This note follows a nanobody (VHH) of 119 residues modelled against the ribonuclease P protein component from Candidatus Nealsonbacteria, in a sequence that may be a single domain of it. This protein is the partner of the RNA that trims the 5′ ends of precursor tRNAs. Nothing here has been tested at the bench: the structures and the effects on binding are all model-based predictions.

Target sequence: MLPKINRLKKKKDFEHVLKQGRGLKDGFLSLKFAQNGRDSTRFGFVVGRKVSSKAVIRNKIKRRLRELARVRLGEIKKGFDVVVVAGKGAGVENKEATATIFNHLIIKLLN

Starting design, the first baseline: QVQLVESGGGLVQAGGSLRLSCGASGTTSPINYMGWYRQASGKQRELVASISTDGSAVYADSVKGRFTISRDNAKNTVYLQMNSLKPEDTAVYYCKAIQYVGDGVYDYWGQGTQVTVSS

Structure prediction before any mutation:
Amino acid sequence: MLPKINRLKKKKDFEHVLKQGRGLKDGFLSLKFAQNGRDSTRFGFVVGRKVSSKAVIRNKIKRRLRELARVRLGEIKKGFDVVVVAGKGAGVENKEATATIFNHLIIKLLN
Amino acid sequence: QVQLVESGGGLVQAGGSLRLSCGASGTTSPINYMGWYRQASGKQRELVASISTDGSAVYADSVKGRFTISRDNAKNTVYLQMNSLKPEDTAVYYCKAIQYVGDGVYDYWGQGTQVTVSS
């Protein structure tokens, strides 16, 4: 479970990162990130309707992405707001590819 | 329940080499990622290197060209070959494993092994 201090919650903060942040993309995942002036890095997750029309499925995928971030959190430099966007192909049947792509993006971004 | 045991730490002179090993037990399922982190006294724990089941490796900039990570998937064991060691490499080195079981994502840490590099 991603700690509360590492969760990006406010719509305003999401929009800031999506509009003003730097972007990275690999396959069906992309990251946007911006410095936040805090001592911690915060994550937000967006799973597009192209992944699934069912909210239950999108929330399941979103929860898995949160867990992938949680286990790699110590590798990420502090002080960024990061939004992870999942597109078509990020379905539950592709969970290993999703993990590989996510891990590749997060390490490139912050190491 | 996965348990990680590190070995191979010790005292070495600058310019020397050490090889760390970390074995995972308590599971029959594959370990998806294994890696090494280190923590020097008074500093935060930092990534040294990680490796996936397909052999793809990532290194911290400070160790590129000097350290090599490898793994034996059949034994669920990860190795760190550390060459050209510097006093700045002195730290407790921790093994980390990440495992996917069903829909779950789990991480595990070893207890650490001390590496001390004297000038």

Residues are numbered sequentially along each chain. The starting binder sits mainly against helical parts of the target, and its CDR3 does most of the work. There, D103 forms salt bridges with target K60 and K95, and D107 forms one with target R70. Between them, Y100 packs on L68 and A99, while V105 covers E67, L68 and V71. I98 lies on V71 and R72, and the K96 side chain hydrogen-bonds to the backbone of V71. Elsewhere, Y33 in CDR1 bonds to and packs on target N103, framework residues Y37 and L47 meet E75, and V58 in CDR2 packs on I107. Each round below edits the current baseline, which changes only when a variant is predicted to bind better.

The first round combines Y33→Q/Y59→F/D107→L, and the set is predicted to be affinity-reducing. In the baseline, Y33 hydrogen-bonds to target N103, Y59 in CDR2 lies near N111, and D107 pairs with R70. The variant has no reliable modelled placement, so its new contacts cannot be read. Leucine cannot replace the charge of D107, which may contribute, but the three edits are not separated. The baseline stands.

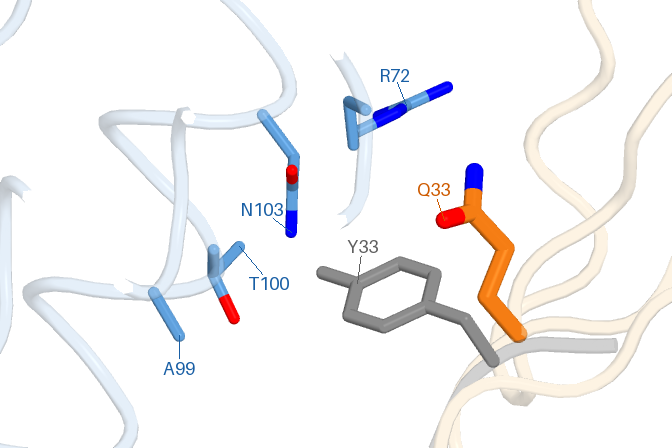
Close-up of Y33→Q near target residues R72, A99, T100 and N103, with the old side chain in gray, the new one in orange and the target in blue. Dashes in these pictures mark polar contacts in a single prediction; a bond that most other predictions lack is treated as absent in the text.

The next round pairs S50→K in CDR2 with D107→F in CDR3. Bearing these substitutions, the binder is predicted to bind the target much less strongly. S50 only skims target R72, whereas D107 holds R70 and packs on V71. The likely trouble is electrostatic: one edit brings a positive charge towards an arginine and the other removes a negative charge beside one. No dependable pose emerges to test this, and the edits share the result. The baseline is unchanged.

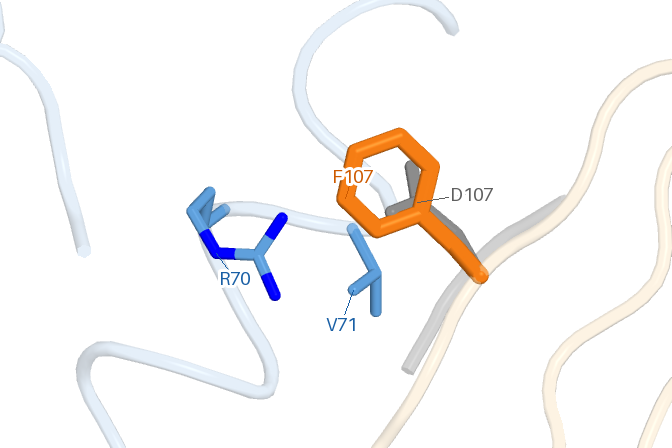
Close-up of D107→F, with the variant laid onto the earlier design's pose, near target residues R70 and V71.

Now Y33→P/Y100→I/D107→E are made together, and the modelled grip of the variant on the target tightens. P33 still packs on target N103 but gives up the hydrogen bond. I100 moves its packing to K95, and E107 stays against V71 without the salt bridge to R70. The pose shifts, so that N32 in CDR1 bonds to E96 and packs on A99, while L47 loses E75 and D103 loses K60. The gains around N32 may offset these losses, though no single edit can be credited. All three carry forward, giving a baseline with P33, I100 and E107.

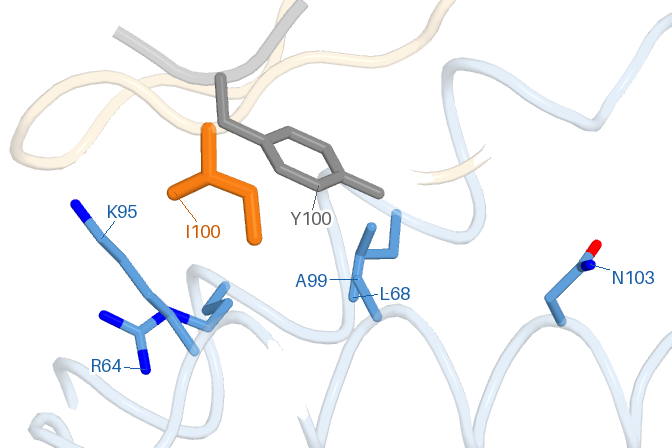
Close-up of Y100→I near target residues R64, L68, K95, A99 and N103.

D54→G in CDR2 and D103→S in CDR3 come next, and the pair is predicted to be strongly affinity-reducing. D54 has only a faint contact with target T100, but D103 in this baseline packs on R63 and forms a salt bridge with it. Serine is uncharged and cannot keep that bridge, which makes D103→S the likelier culprit, although the pair is not separated. The variant's own pose is unreliable. The baseline stays as it was.

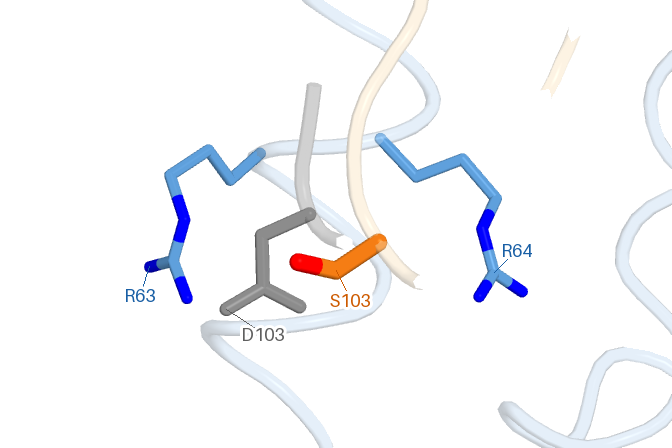
Close-up of D103→S near target residues R63 and R64.

A single edit follows, E107→H. Bearing it, the binder is predicted to bind the target less strongly. E107 packs on target V71; H107 instead hydrogen-bonds to N94, in a different overall pose. Histidine lacks glutamate's negative charge, a plausible handicap near a basic surface. The baseline keeps E107.

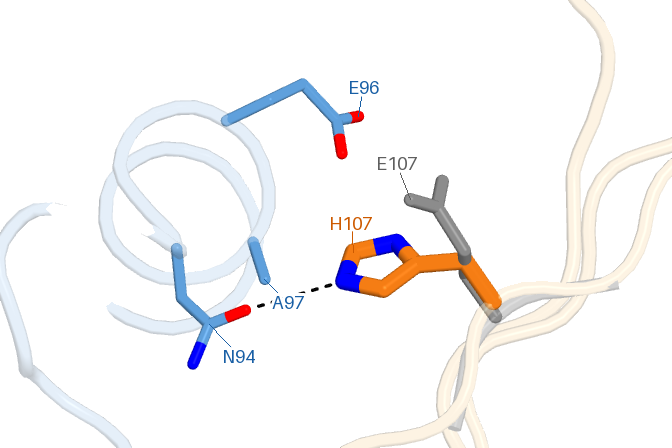
Close-up of E107→H, with the old binder laid onto the new pose, near target residues N94, E96 and A97.

S52→E changes a small CDR2 side chain that packs on target T100. The predicted grip of this variant on the target loosens markedly. E52 does gain a salt bridge with R72 and packing on I107, and P33, L47 and G102 pick up contacts too. The shifted pose, however, costs N32 its bonds to E96 and its packing on A99. Evidently a new salt bridge is not enough by itself, but the contacts do not fully explain so large a drop. S52 remains in the baseline.

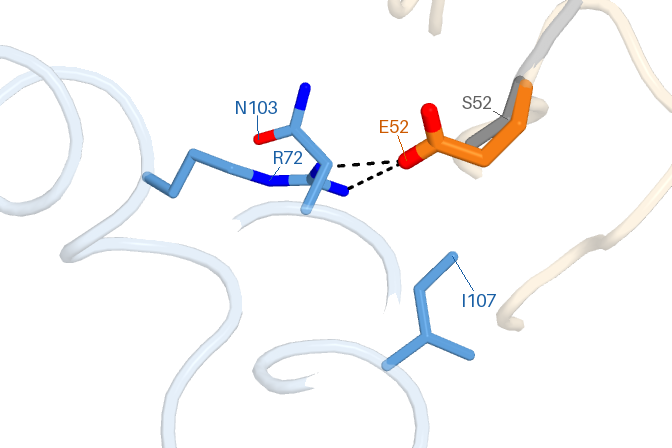
Close-up of S52→E, with the old binder laid onto the new pose, near target residues R72, N103 and I107.

E107→D shortens the acid at this CDR3 position by one carbon, and the edit is predicted to be affinity-enhancing. Both side chains pack on target V71 and both are negatively charged. The shorter one may simply fit better, but the listed contacts show no difference that would prove it. D107 enters the baseline, alongside P33 and I100.

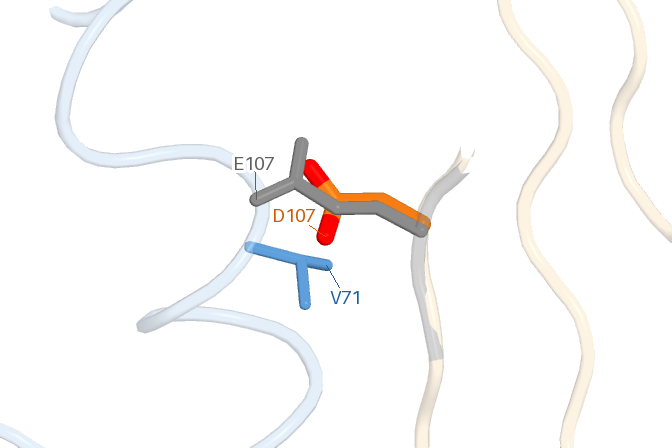
Close-up of E107→D near target residue V71.

P33→Y is then tried alone in CDR1. Bearing it, the binder is predicted to bind the target less strongly. P33 packs on target N103, whereas Y33 bonds to D26 and to the backbone of G27, and packs on D26, T100, I101 and H104. More contacts at this residue do not mean a better complex: the whole pose is different, and the tyrosine may be drawing the binder away from a better arrangement. The baseline keeps P33.

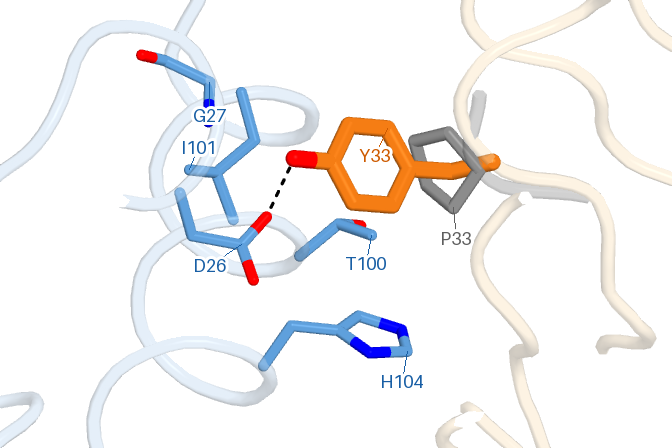
Close-up of P33→Y, with the old binder laid onto the new pose, near target residues D26, G27, T100, I101 and H104.

With I100→Y in CDR3, the variant's modelled grip on the target loosens by a large margin. I100 packs on target R64, L68 and K95, and its backbone bonds to K95. Y100 packs on L68 and A99 and bonds to N103, D103 regains its bridge to K95, and N32 loses its contacts with E96 and A99. The compact, greasy isoleucine probably suits this spot better than a larger, partly polar ring. I100 stays in the baseline.

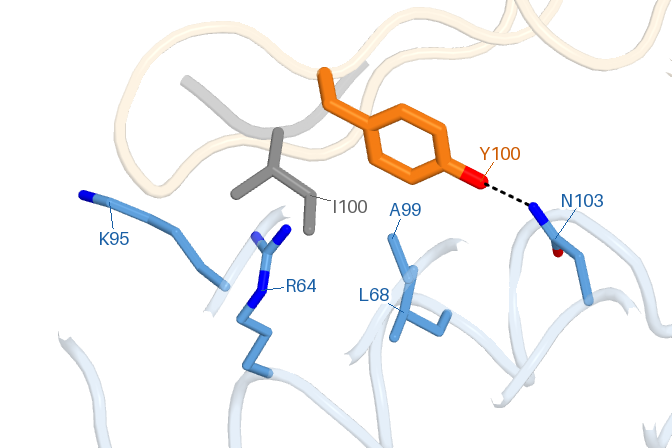
Close-up of I100→Y near target residues R64, L68, K95, A99 and N103.

S52→V/T53→H alters two neighbours in CDR2, and the pair is predicted to be strongly affinity-reducing. S52 packs on target T100, and T53 lightly touches E96. V52 makes only slight contact with N103 and H104, H53 holds nothing steadily, and the N32 contacts disappear again. Swapping a small polar side chain for a greasy one may weaken the fit here, but the two edits are not separated. The baseline is unchanged.

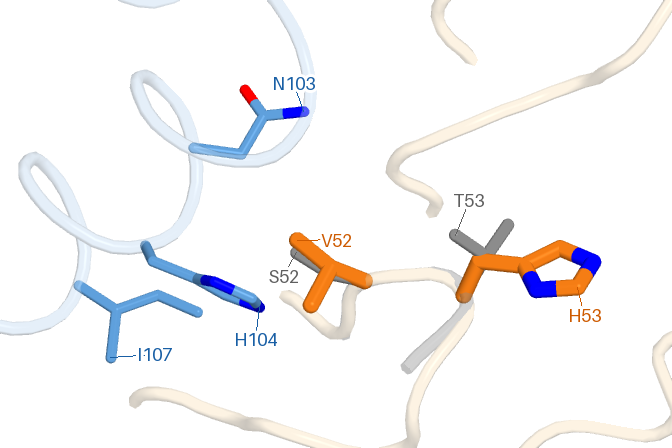
Close-up of S52→V/T53→H, with the old binder laid onto the new pose, near target residues N103, H104 and I107.

I100→P returns to the CDR3 position that packs on target R64, L68 and K95. Bearing this edit, the binder is predicted to bind the target much less strongly, and no trustworthy pose is found. Proline is also nonpolar, so greasiness alone does not satisfy the site; its rigid ring may disturb a loop whose backbone bonds to K95 here. I100 remains.

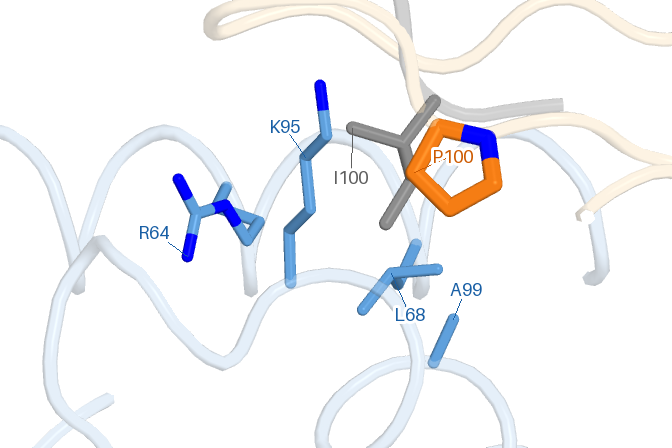
Close-up of I100→P near target residues R64, L68, K95 and A99.

S56→T adds one methyl group in CDR2, and the variant's predicted grip on the target loosens. T56 keeps the hydrogen bond of S56 to target H104 and also packs on it, while L47 loses its contact with I107. That loss may matter, but the contacts offer only a thin explanation. The baseline keeps S56.

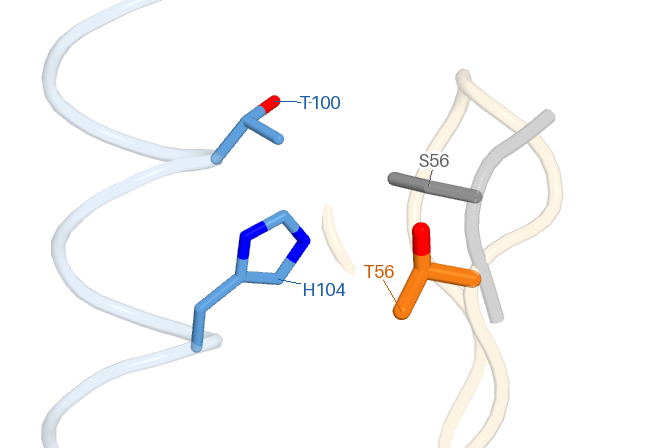
Close-up of S56→T near target residues T100 and H104.

S50→N, also in CDR2, is predicted to be strongly affinity-reducing. Both side chains hydrogen-bond to target N103, and P30 even gains packing on E96. Asparagine is bulkier than serine, which may strain a tight spot, yet the contacts themselves do not account for the drop. S50 stays.

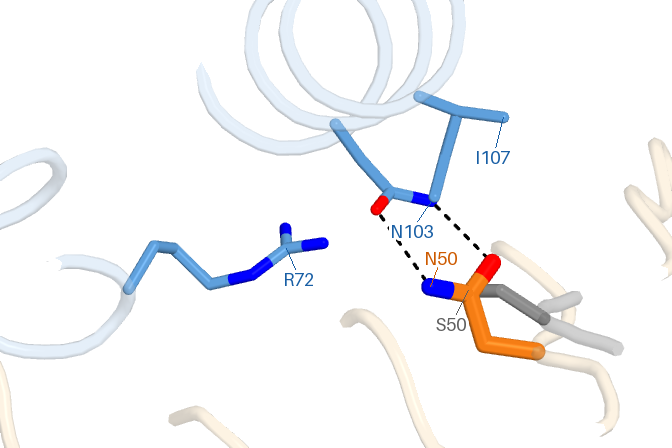
Close-up of S50→N near target residues R72, N103 and I107.

P33→Y is now made together with D54→G. Bearing both substitutions, the binder is predicted to bind the target more strongly. Y33 bonds to target R72 and packs on R72 and N103, whereas G54 makes no steady contact. The pose shifts: Y37 reaches G74, L47 and S50 reach E75, and N32 loses its contacts with E96 and A99. Since P33→Y alone is predicted to weaken binding, D54→G appears to matter in its company, perhaps by making the loop more flexible. The baseline now carries Y33, G54, I100 and D107.

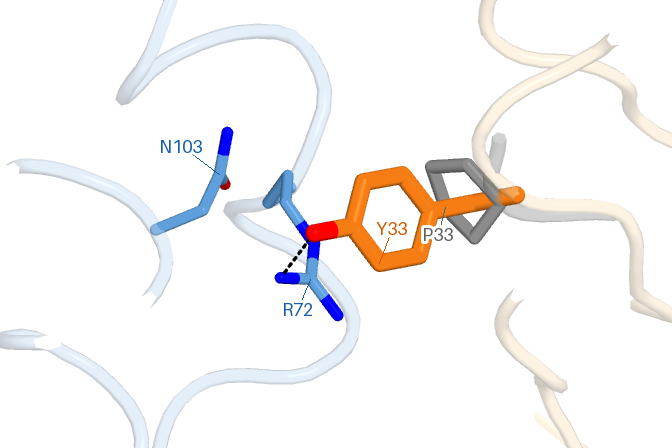
Close-up of P33→Y, with the old binder laid onto the new pose, near target residues R72 and N103.

V58→P alters a CDR2 residue that packs on target L110 and N111. The variant's modelled grip on the target loosens greatly. P58 keeps L110 but loses N111, and the damage spreads: Y33 loses its bond to R72, Y37 its packing on G74, and S50 its packing on E75. Proline's rigidity may disturb the local backbone. V58 is retained.

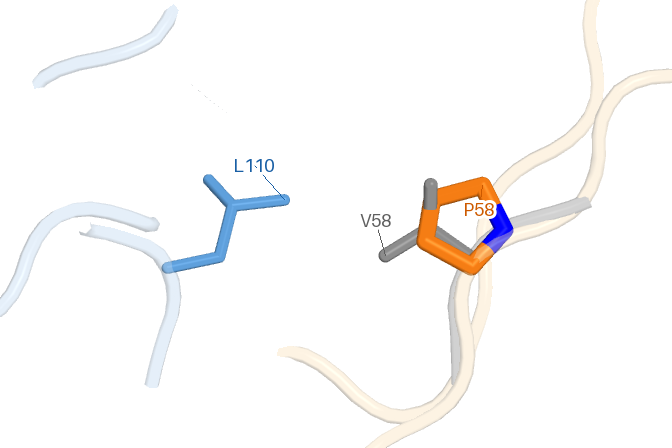
Close-up of V58→P, with the old binder laid onto the new pose, near target residue L110.

S50→Y/D107→E joins a CDR2 edit to a CDR3 one, and the combination is predicted to be strongly affinity-reducing. S50 bonds to and packs on target E75, while D107 bridges R70 and packs on V71. E107 keeps the charge, so the bulk of Y50 is a reasonable suspect, but the pose is unreliable and the edits are not separated. The baseline holds.

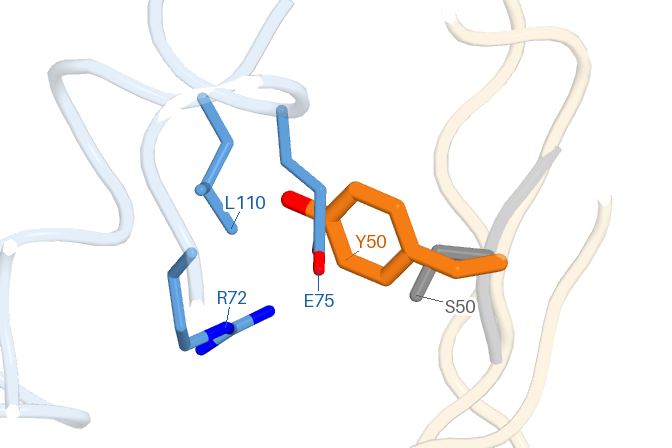
Close-up of S50→Y, with the variant laid onto the earlier design's pose, near target residues R72, E75 and L110.

The best design overall is therefore the one from the P33→Y/D54→G round. It differs from the starting binder only by D54→G and Y100→I, and is predicted to bind far more strongly.

Final design: QVQLVESGGGLVQAGGSLRLSCGASGTTSPINYMGWYRQASGKQRELVASISTGGSAVYADSVKGRFTISRDNAKNTVYLQMNSLKPEDTAVYYCKAIQIVGDGVYDYWGQGTQVTVSS

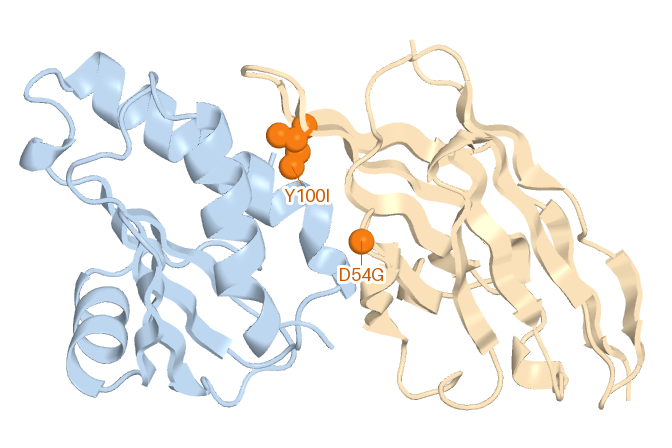
The whole final complex, with the target in pale blue, the binder in pale orange and the side chains that differ from the start as orange spheres.

The predictions favor a binder that sets acids against this target's basic surface and small, greasy side chains against its nonpolar patches. At 107, aspartate is preferred to glutamate and histidine in single edits; in the final model it bridges target R70. D103 bridges K95, and its loss is suspect, though tested only alongside another edit. At 100, isoleucine is clearly favored over tyrosine and proline, resting on L68 between these acids, while I98 and V105 cover V71. K96 bonds to the V71 backbone, and like those two it is never varied.

In CDR2, serine is favored at 50, where it meets E75; asparagine is predicted to be costly, and lysine and tyrosine fail only in combinations. Serine also looks best at 52 and 56, and valine is favored over proline at 58, against L110 and N111. Tyrosine at 33 reaches R72 and N103, but its benefit appears to depend on glycine at 54. What the predictions advise against is proline at 58 or 100, extra bulk at 50, and trusting a new contact, even a salt bridge, when the rest of the pose moves.